Mutating a minibinder against the ParE helical face

The site on the plasmid stabilization system protein ParE from Phyllobacterium poses a problem of mixed chemistry. Its helices and a neighboring strand expose nonpolar side chains among charged and hydrogen-bonding ones, so a binder has to cover the oily surface while leaving polar groups a partner or access to water.

Target sequence: MKYRLTREADTHITEILRSTNKLFGAKQVQTYSKIISDGVKIIADDPHRPSTTAREDLRDGVRSLHLELVSKRRHSASHLIYFKEMQGTKGEKEVVILGVLHEHMEPRRRLIRALRRNED

Starting minibinder, 77 residues: DNESEMELNPFELKVHFLINYFDKDFSEEEVLEELERYVRERAPELLESEETRRKLREVAREIYEFQEEARERRRRQ

Backbone model:
Amino acid sequence: MKYRLTREADTHITEILRSTNKLFGAKQVQTYSKIISDGVKIIADDPHRPSTTAREDLRDGVRSLHLELVSKRRHSASHLIYFKEMQGTKGEKEVVILGVLHEHMEPRRRLIRALRRNED
Amino acid sequence: DNESEMELNPFELKVHFLINYFDKDFSEEEVLEELERYVRERAPELLESEETRRKLREVAREIYEFQEEARERRRRQ
């Protein structure tokens, strides 16, 4: 399935990688970039995979994937990808990546702009 | 075959570079050359489009600015 990132999701990833570089250096930026990329690909391959969680509390059709489930090492990833399957401009289904947030962040406030722009 | 997957996806370009080359010292031109190589290997016909070339320059600049910012922050620590 095709996928795209919202502007908000792209900004979230950039800030995560900035923080990763500051705290852990360039090698970890490479590693965490791969974890995020793999998570996005897993979602695009099957957005209803058992490792994804329904988040209807946020909006109809919103789901999340915890990147710990993508990483091969326990406790090595602490972010969730939030996404929704939507219909593209040509009627094709696509996955929209709404945001990537730390597990301790409250997603409702952080995703409000992305949810409003991609509602329906 | 499903050729719709040959669309230019900026995220795929960015993560390709970050995964493989973030620890290297690339100029903006060298980043652009690598993105062009990535596209040439997968969908060379897209490189005939001026819109594609413009988008590659945009993405290369974003990657380069991220690299430079990251280097500056490490030096200040």

All structures and binding effects here are model predictions, not experimental results.

At the start, the binder's first helix sets F11 against target Y3, L5, I13, I36, S37 and V40. In the loop that follows, F22 meets target A26 and V29, and D23 hydrogen-bonds to target Q30. The fourth helix brings F66 and E69 to target R18. Every mutation is in the binder, and each mutant is built from and compared with the template, the best design so far.

Mutant 1. E5P with V15M has a positive predicted effect. In the first helix, V15 rests only on target S37, whereas M15 reaches S33, I36 and S37. The longer, flexible side chain plausibly covers this helical surface better. Loop residue E5 grazes target K2, P5 has no lasting contact, and binder N9 loses its hydrogen bond to the target Y3 backbone. Neither mutation is tested alone, and both enter the template.

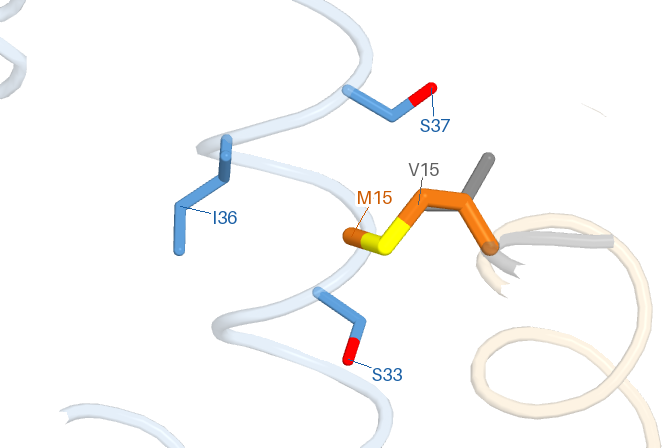
V15M beside target S33, I36 and S37, with the old side chain gray, the new one orange and target residues blue. Here and below, any dashes link polar atoms that lie close in one sampled model; the text counts only contacts that most of the models share.

Mutant 2. For E12D with E69I, the predicted effect is negative. The shorter D12 keeps the first helix's hydrogen bond to target Y3 and adds a salt bridge to K41, but no longer lies against the tyrosine. I69 gives up both the packing and the salt bridge that E69 makes with target R18. The new charge pair apparently fails to repay these losses, and the template stays.

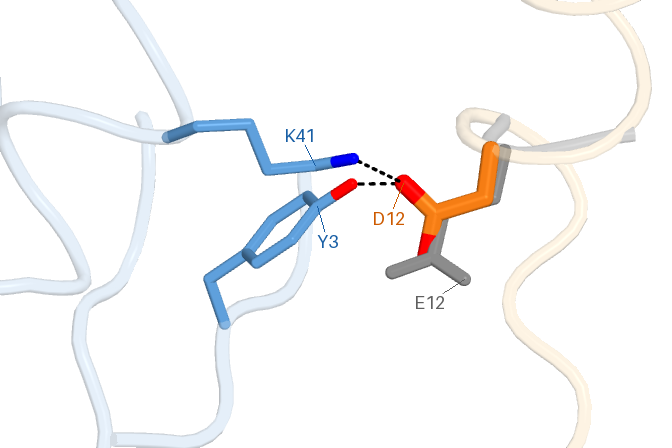
E12D with target Y3 and K41.

Mutant 3. N20K and F22A together are about neutral in predicted effect. At the end of the first helix, K20 turns a faint contact with target Q30 into a backbone hydrogen bond. The template's F22 covers target N21, A26 and V29, while A22 meets V29 and Q30, and binder F66 now also reaches V29. These gains may offset the missing ring. Neither mutation is kept.

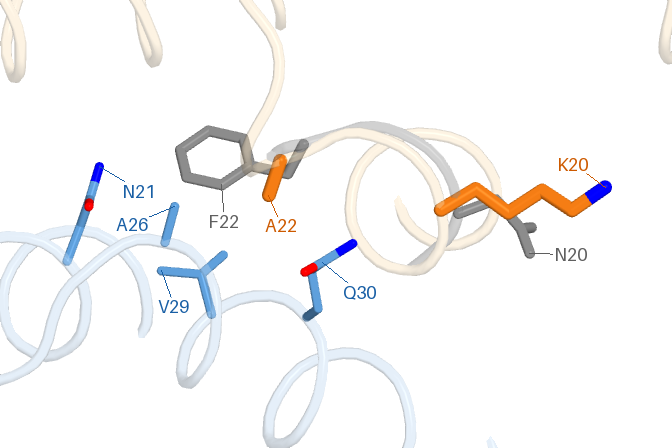
F22A and N20K near target N21, A26, V29 and Q30.

Mutant 4. The predicted effect of F11Y with E12W is strongly negative. Y11 stays on target Y3 and L5 but loses I13 and V40, perhaps because its hydroxyl is poorly accommodated among hydrocarbons. W12 retains the hydrogen bond and packing with target Y3 and adds contact with K41, though its bulk could also disturb the fit. Binder D23 loses its hydrogen bond to target Q30. The template is unchanged.

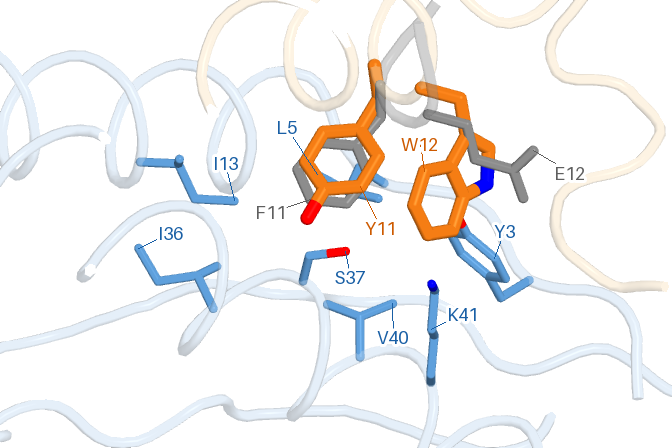
F11Y and E12W with target Y3, L5, I13, V40 and K41 among the surrounding residues.

Mutant 5. M15V with N20Y gives a negative predicted effect. V15 touches target S33 and S37 but falls short of I36, and Y20, like N20, only skims Q30. Binder N9 regains its hydrogen bond to the target Y3 backbone without rescuing the mutant. This supports a role for methionine's reach, although N20Y may share the cost. M15 stays.

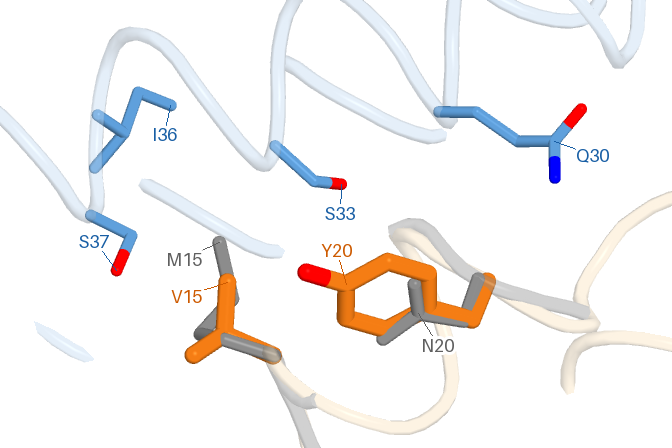
M15V and N20Y along target Q30, S33, I36 and S37.

Mutant 6. Combining F11R and F22W has a strongly negative predicted effect. No reliable binding arrangement emerges, so the new contacts cannot be read. Arginine would bring a charge to where F11 meets target Y3, L5, I13 and V40, a likely desolvation cost, and tryptophan might crowd the F22 site at target N21, A26 and V29. Both are dropped.

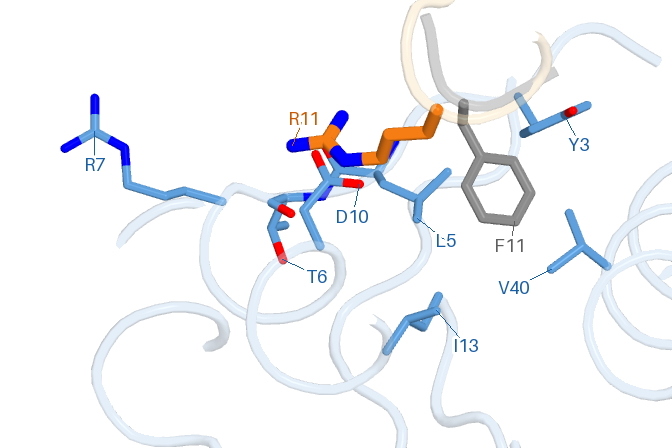
F11R laid onto the template's pose, near target Y3, L5, D10, I13 and V40.

Mutant 7. With D23H and A70T, the predicted effect is negative. H23 preserves the loop's hydrogen bond and packing with target Q30, and T70 in the fourth helix hydrogen-bonds to target N21, which A70 scarcely reaches. The contacts do not explain the decline, and the template stands.

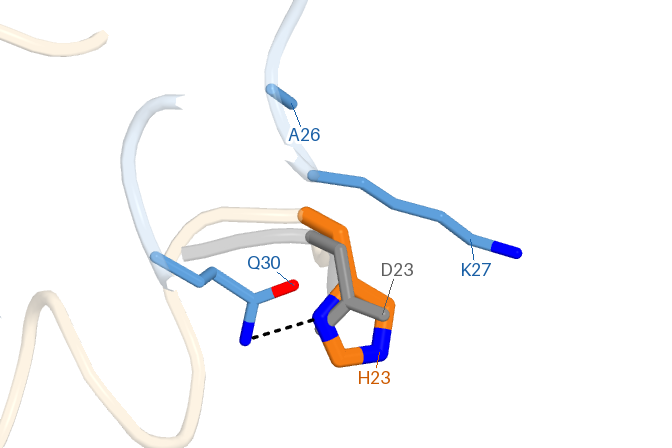
D23H beside target A26, K27 and Q30.

Mutant 8. Y21I with R73K is strongly negative in predicted effect. Binder position 21, in the first helix, only brushes target Q30 before and after. In the fourth helix, K73 lies against target K22, which R73 hardly meets, but binder D23 loses its hydrogen bond to Q30. One possibility is that Y21 supports the binder's adjoining loop. Neither mutation carries forward.

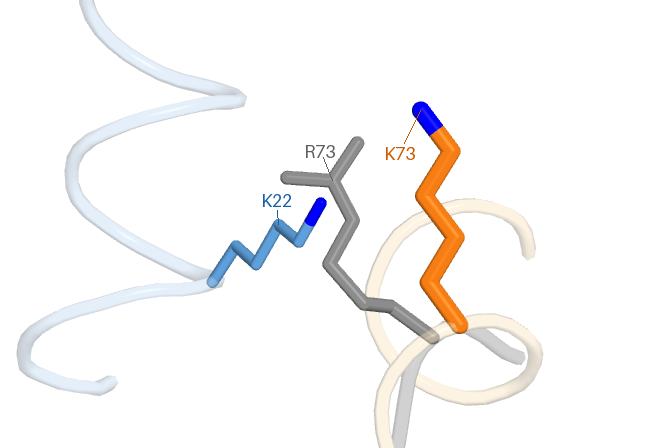
R73K at target K22, with the old binder laid onto the new pose.

Mutant 9. Y21Q and F66L produce a large negative predicted effect. Q21 remains as marginal to target Q30 as the tyrosine. F66 spans target L17 and R18, whereas L66 keeps only R18, suggesting that leucine covers too little of this helix. Removing the ring at binder position 21 may also contribute. The template keeps both aromatics.

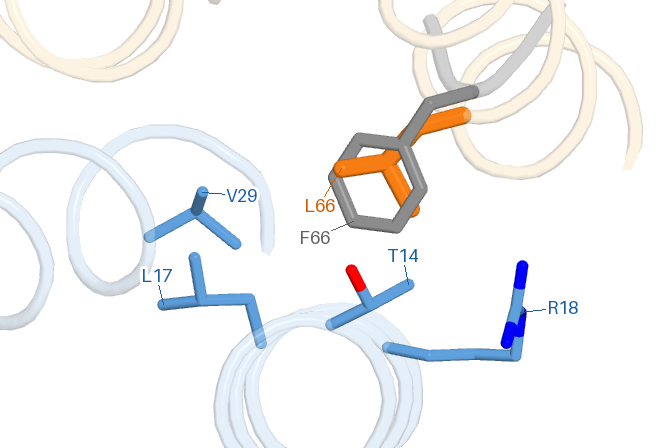
F66L with target T14, L17, R18 and V29.

Mutant 10. For F22V with F66T, the predicted effect is strongly negative. The binder shifts on the target. V22 leaves target A26 and V29 for L17 and R18, keeping N21 and making a backbone hydrogen bond to R18, while T66 moves to target D10 and T11. Binder E12 loses its hold on target Y3, and D23 its hydrogen bond to Q30. The two rings together may fix the binder's register, and both are retained.

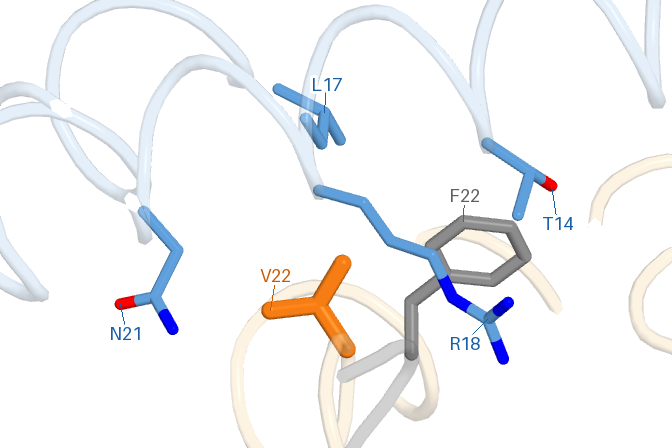
F22V near target T14, L17, R18 and N21, with the old binder laid onto the new pose.

Mutant 11. A negative predicted effect follows from N9F with L18V. Loop residue N9 lightly touches target Y3, and F9 finds no stable partner. In the first helix, V18 trades a glancing contact with target L17 for one with V29, staying near Q30 and S33. Such faint contacts explain little, though poorer packing within the binder is possible. The template stays.

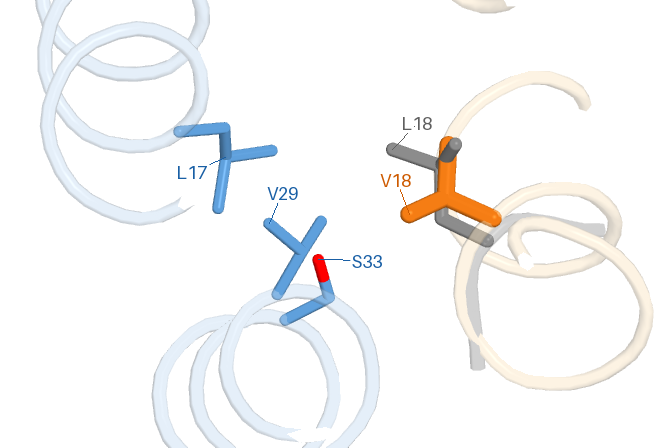
L18V facing target L17, V29 and S33.

Mutant 12. F11S with F22L has a strongly negative predicted effect. S11 hydrogen-bonds to target D10 and touches I13 but abandons Y3, L5 and V40, and L22 holds only target A26. Binder D23 lets go of target Q30, while binder P10, F66 and R73 gain contacts with target D10, N21 and K22, respectively. These scattered gains seem a poor exchange for buried nonpolar surface, and the mutant is set aside.

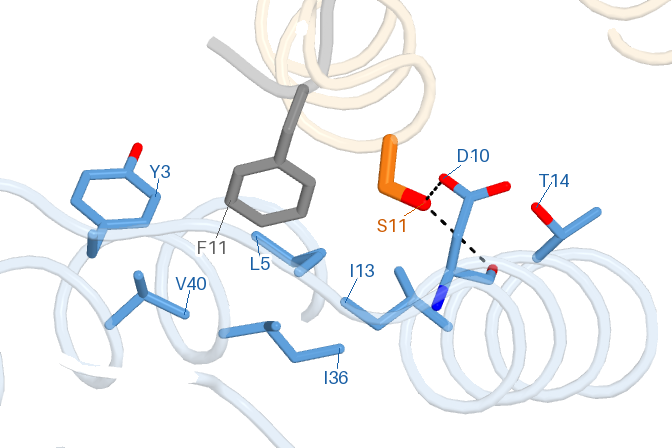
F11S among target Y3, L5, D10, I13 and V40.

Mutant 13. The predicted effect of N20L with R73I is positive. Both old residues have only fleeting target contacts. L20 now makes a backbone hydrogen bond to target Q30, I73 rests on target K22, and binder Q77 gains a hydrogen bond to the K22 backbone. Leucine may steady the end of the first helix, and isoleucine may suit lysine's hydrocarbon stem while removing a like charge. Their shares cannot be separated, and both join the template.

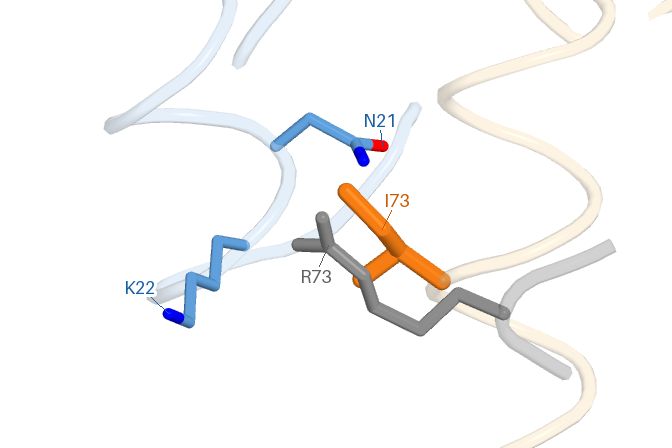
R73I beside target N21 and K22.

Mutant 14. L56I with E68L leaves the prediction essentially unchanged. Neither fourth-helix position has a persistent target contact before or after. Elsewhere, binder N9 gains a hydrogen bond to target Y3, D23 reaches target K27, F66 exchanges target T14 for N21, and Q77 loses its bond to target K22. These adjustments appear to balance, and the mutations are not adopted.

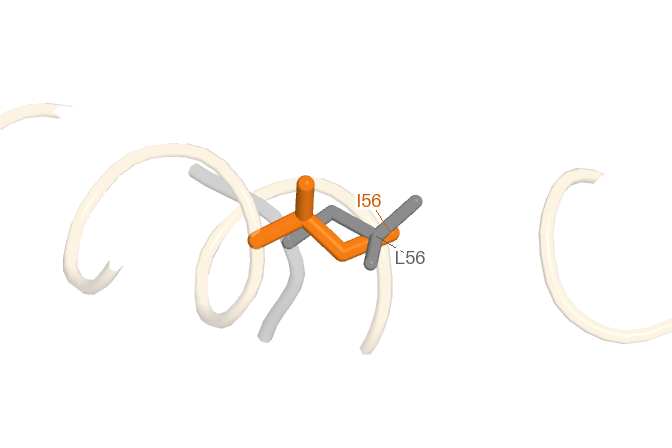
L56I, with no target residue close enough to be drawn.

Mutant 15. Pairing L35M with I73H gives a strongly negative predicted effect. Position 35, in the second helix, makes no lasting target contact with either side chain. H73 keeps the packing on target K22 and adds a hydrogen bond to its backbone, yet binder L20 and D23 both lose their bonds to target Q30. Either altered internal packing or the histidine could be displacing that region. The template holds.

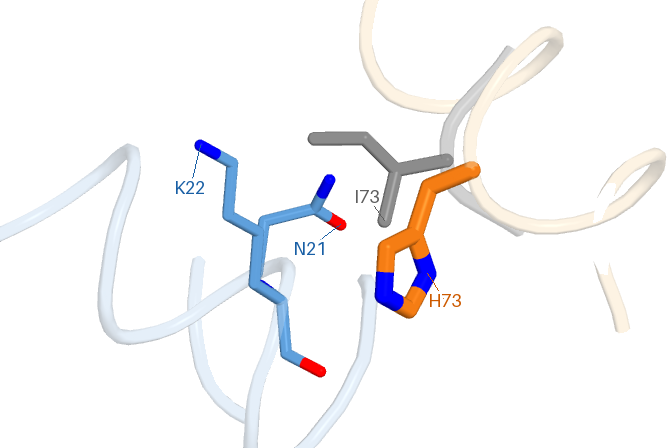
I73H next to target N21 and K22.

Mutant 16. Y21H and F22Y have a negative predicted effect. H21, like Y21, just grazes target Q30. Y22 keeps target A26 and V29 and adds packing and a hydrogen bond with N21, so lost contacts do not account for the result. The cost may lie in desolvating the new hydroxyl or in replacing binder Y21. Neither mutation is kept.

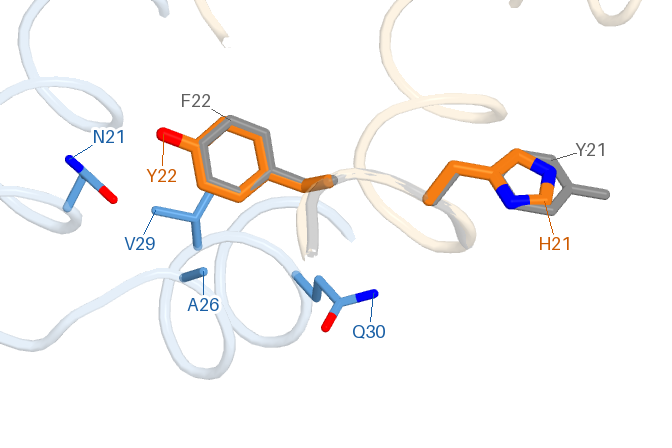
F22Y and Y21H with target N21, A26, V29 and Q30.

Mutant 17. For Y21N with A70I, the predicted effect is strongly negative. In the template, Y21 and A70 only skim target Q30 and N21, respectively, and the mutant cannot be placed on the target with confidence. Isoleucine may be too bulky at position 70, or asparagine may remove structural support at position 21, but no contacts are available to decide. The template remains.

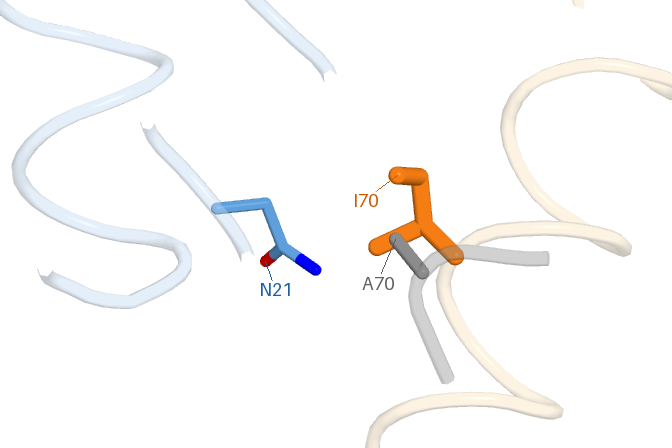
A70I near target N21.

The best design overall is mutant 13, which carries E5P, V15M, N20L and R73I. It is predicted to bind better than the start, with a confidently modelled interface.

Final sequence: DNESPMELNPFELKMHFLILYFDKDFSEEEVLEELERYVRERAPELLESEETRRKLREVAREIYEFQEEAREIRRRQ

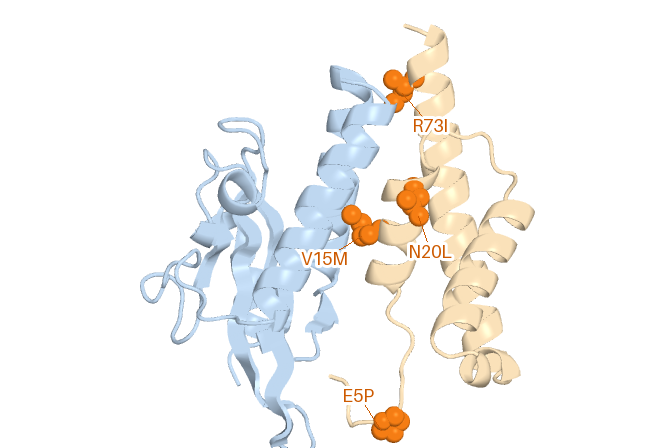
The whole final complex, with the target pale blue, the binder pale orange and side chains that differ from the start as orange spheres.

The predictions favor a binder that covers this target's nonpolar patches with well-fitted hydrophobic side chains: F11 on target Y3, L5, I13 and V40, the long M15 on S33, I36 and S37, and F66 on L17 and R18. Binder F22 covers target A26 and V29, although alanine is tolerated there alongside N20K. L20 and I73 are favored as a pair, bringing a backbone hydrogen bond to target Q30 and an uncharged surface to K22. Around these, the favored design keeps polar partners: binder E12 for target Y3, K14 for D10, D23 for Q30 and E69 for R18.

Because the mutations come in pairs, the cautions are inferences. The predictions disfavor polar or charged groups at binder position 11, smaller side chains at 66, and changes that break the hydrogen bonds to target Q30. They also favor keeping binder Y21, since every mutant replacing it fares worse despite its slight target contact. An added hydrogen bond or salt bridge is not enough to expect better binding, especially when it costs nonpolar packing.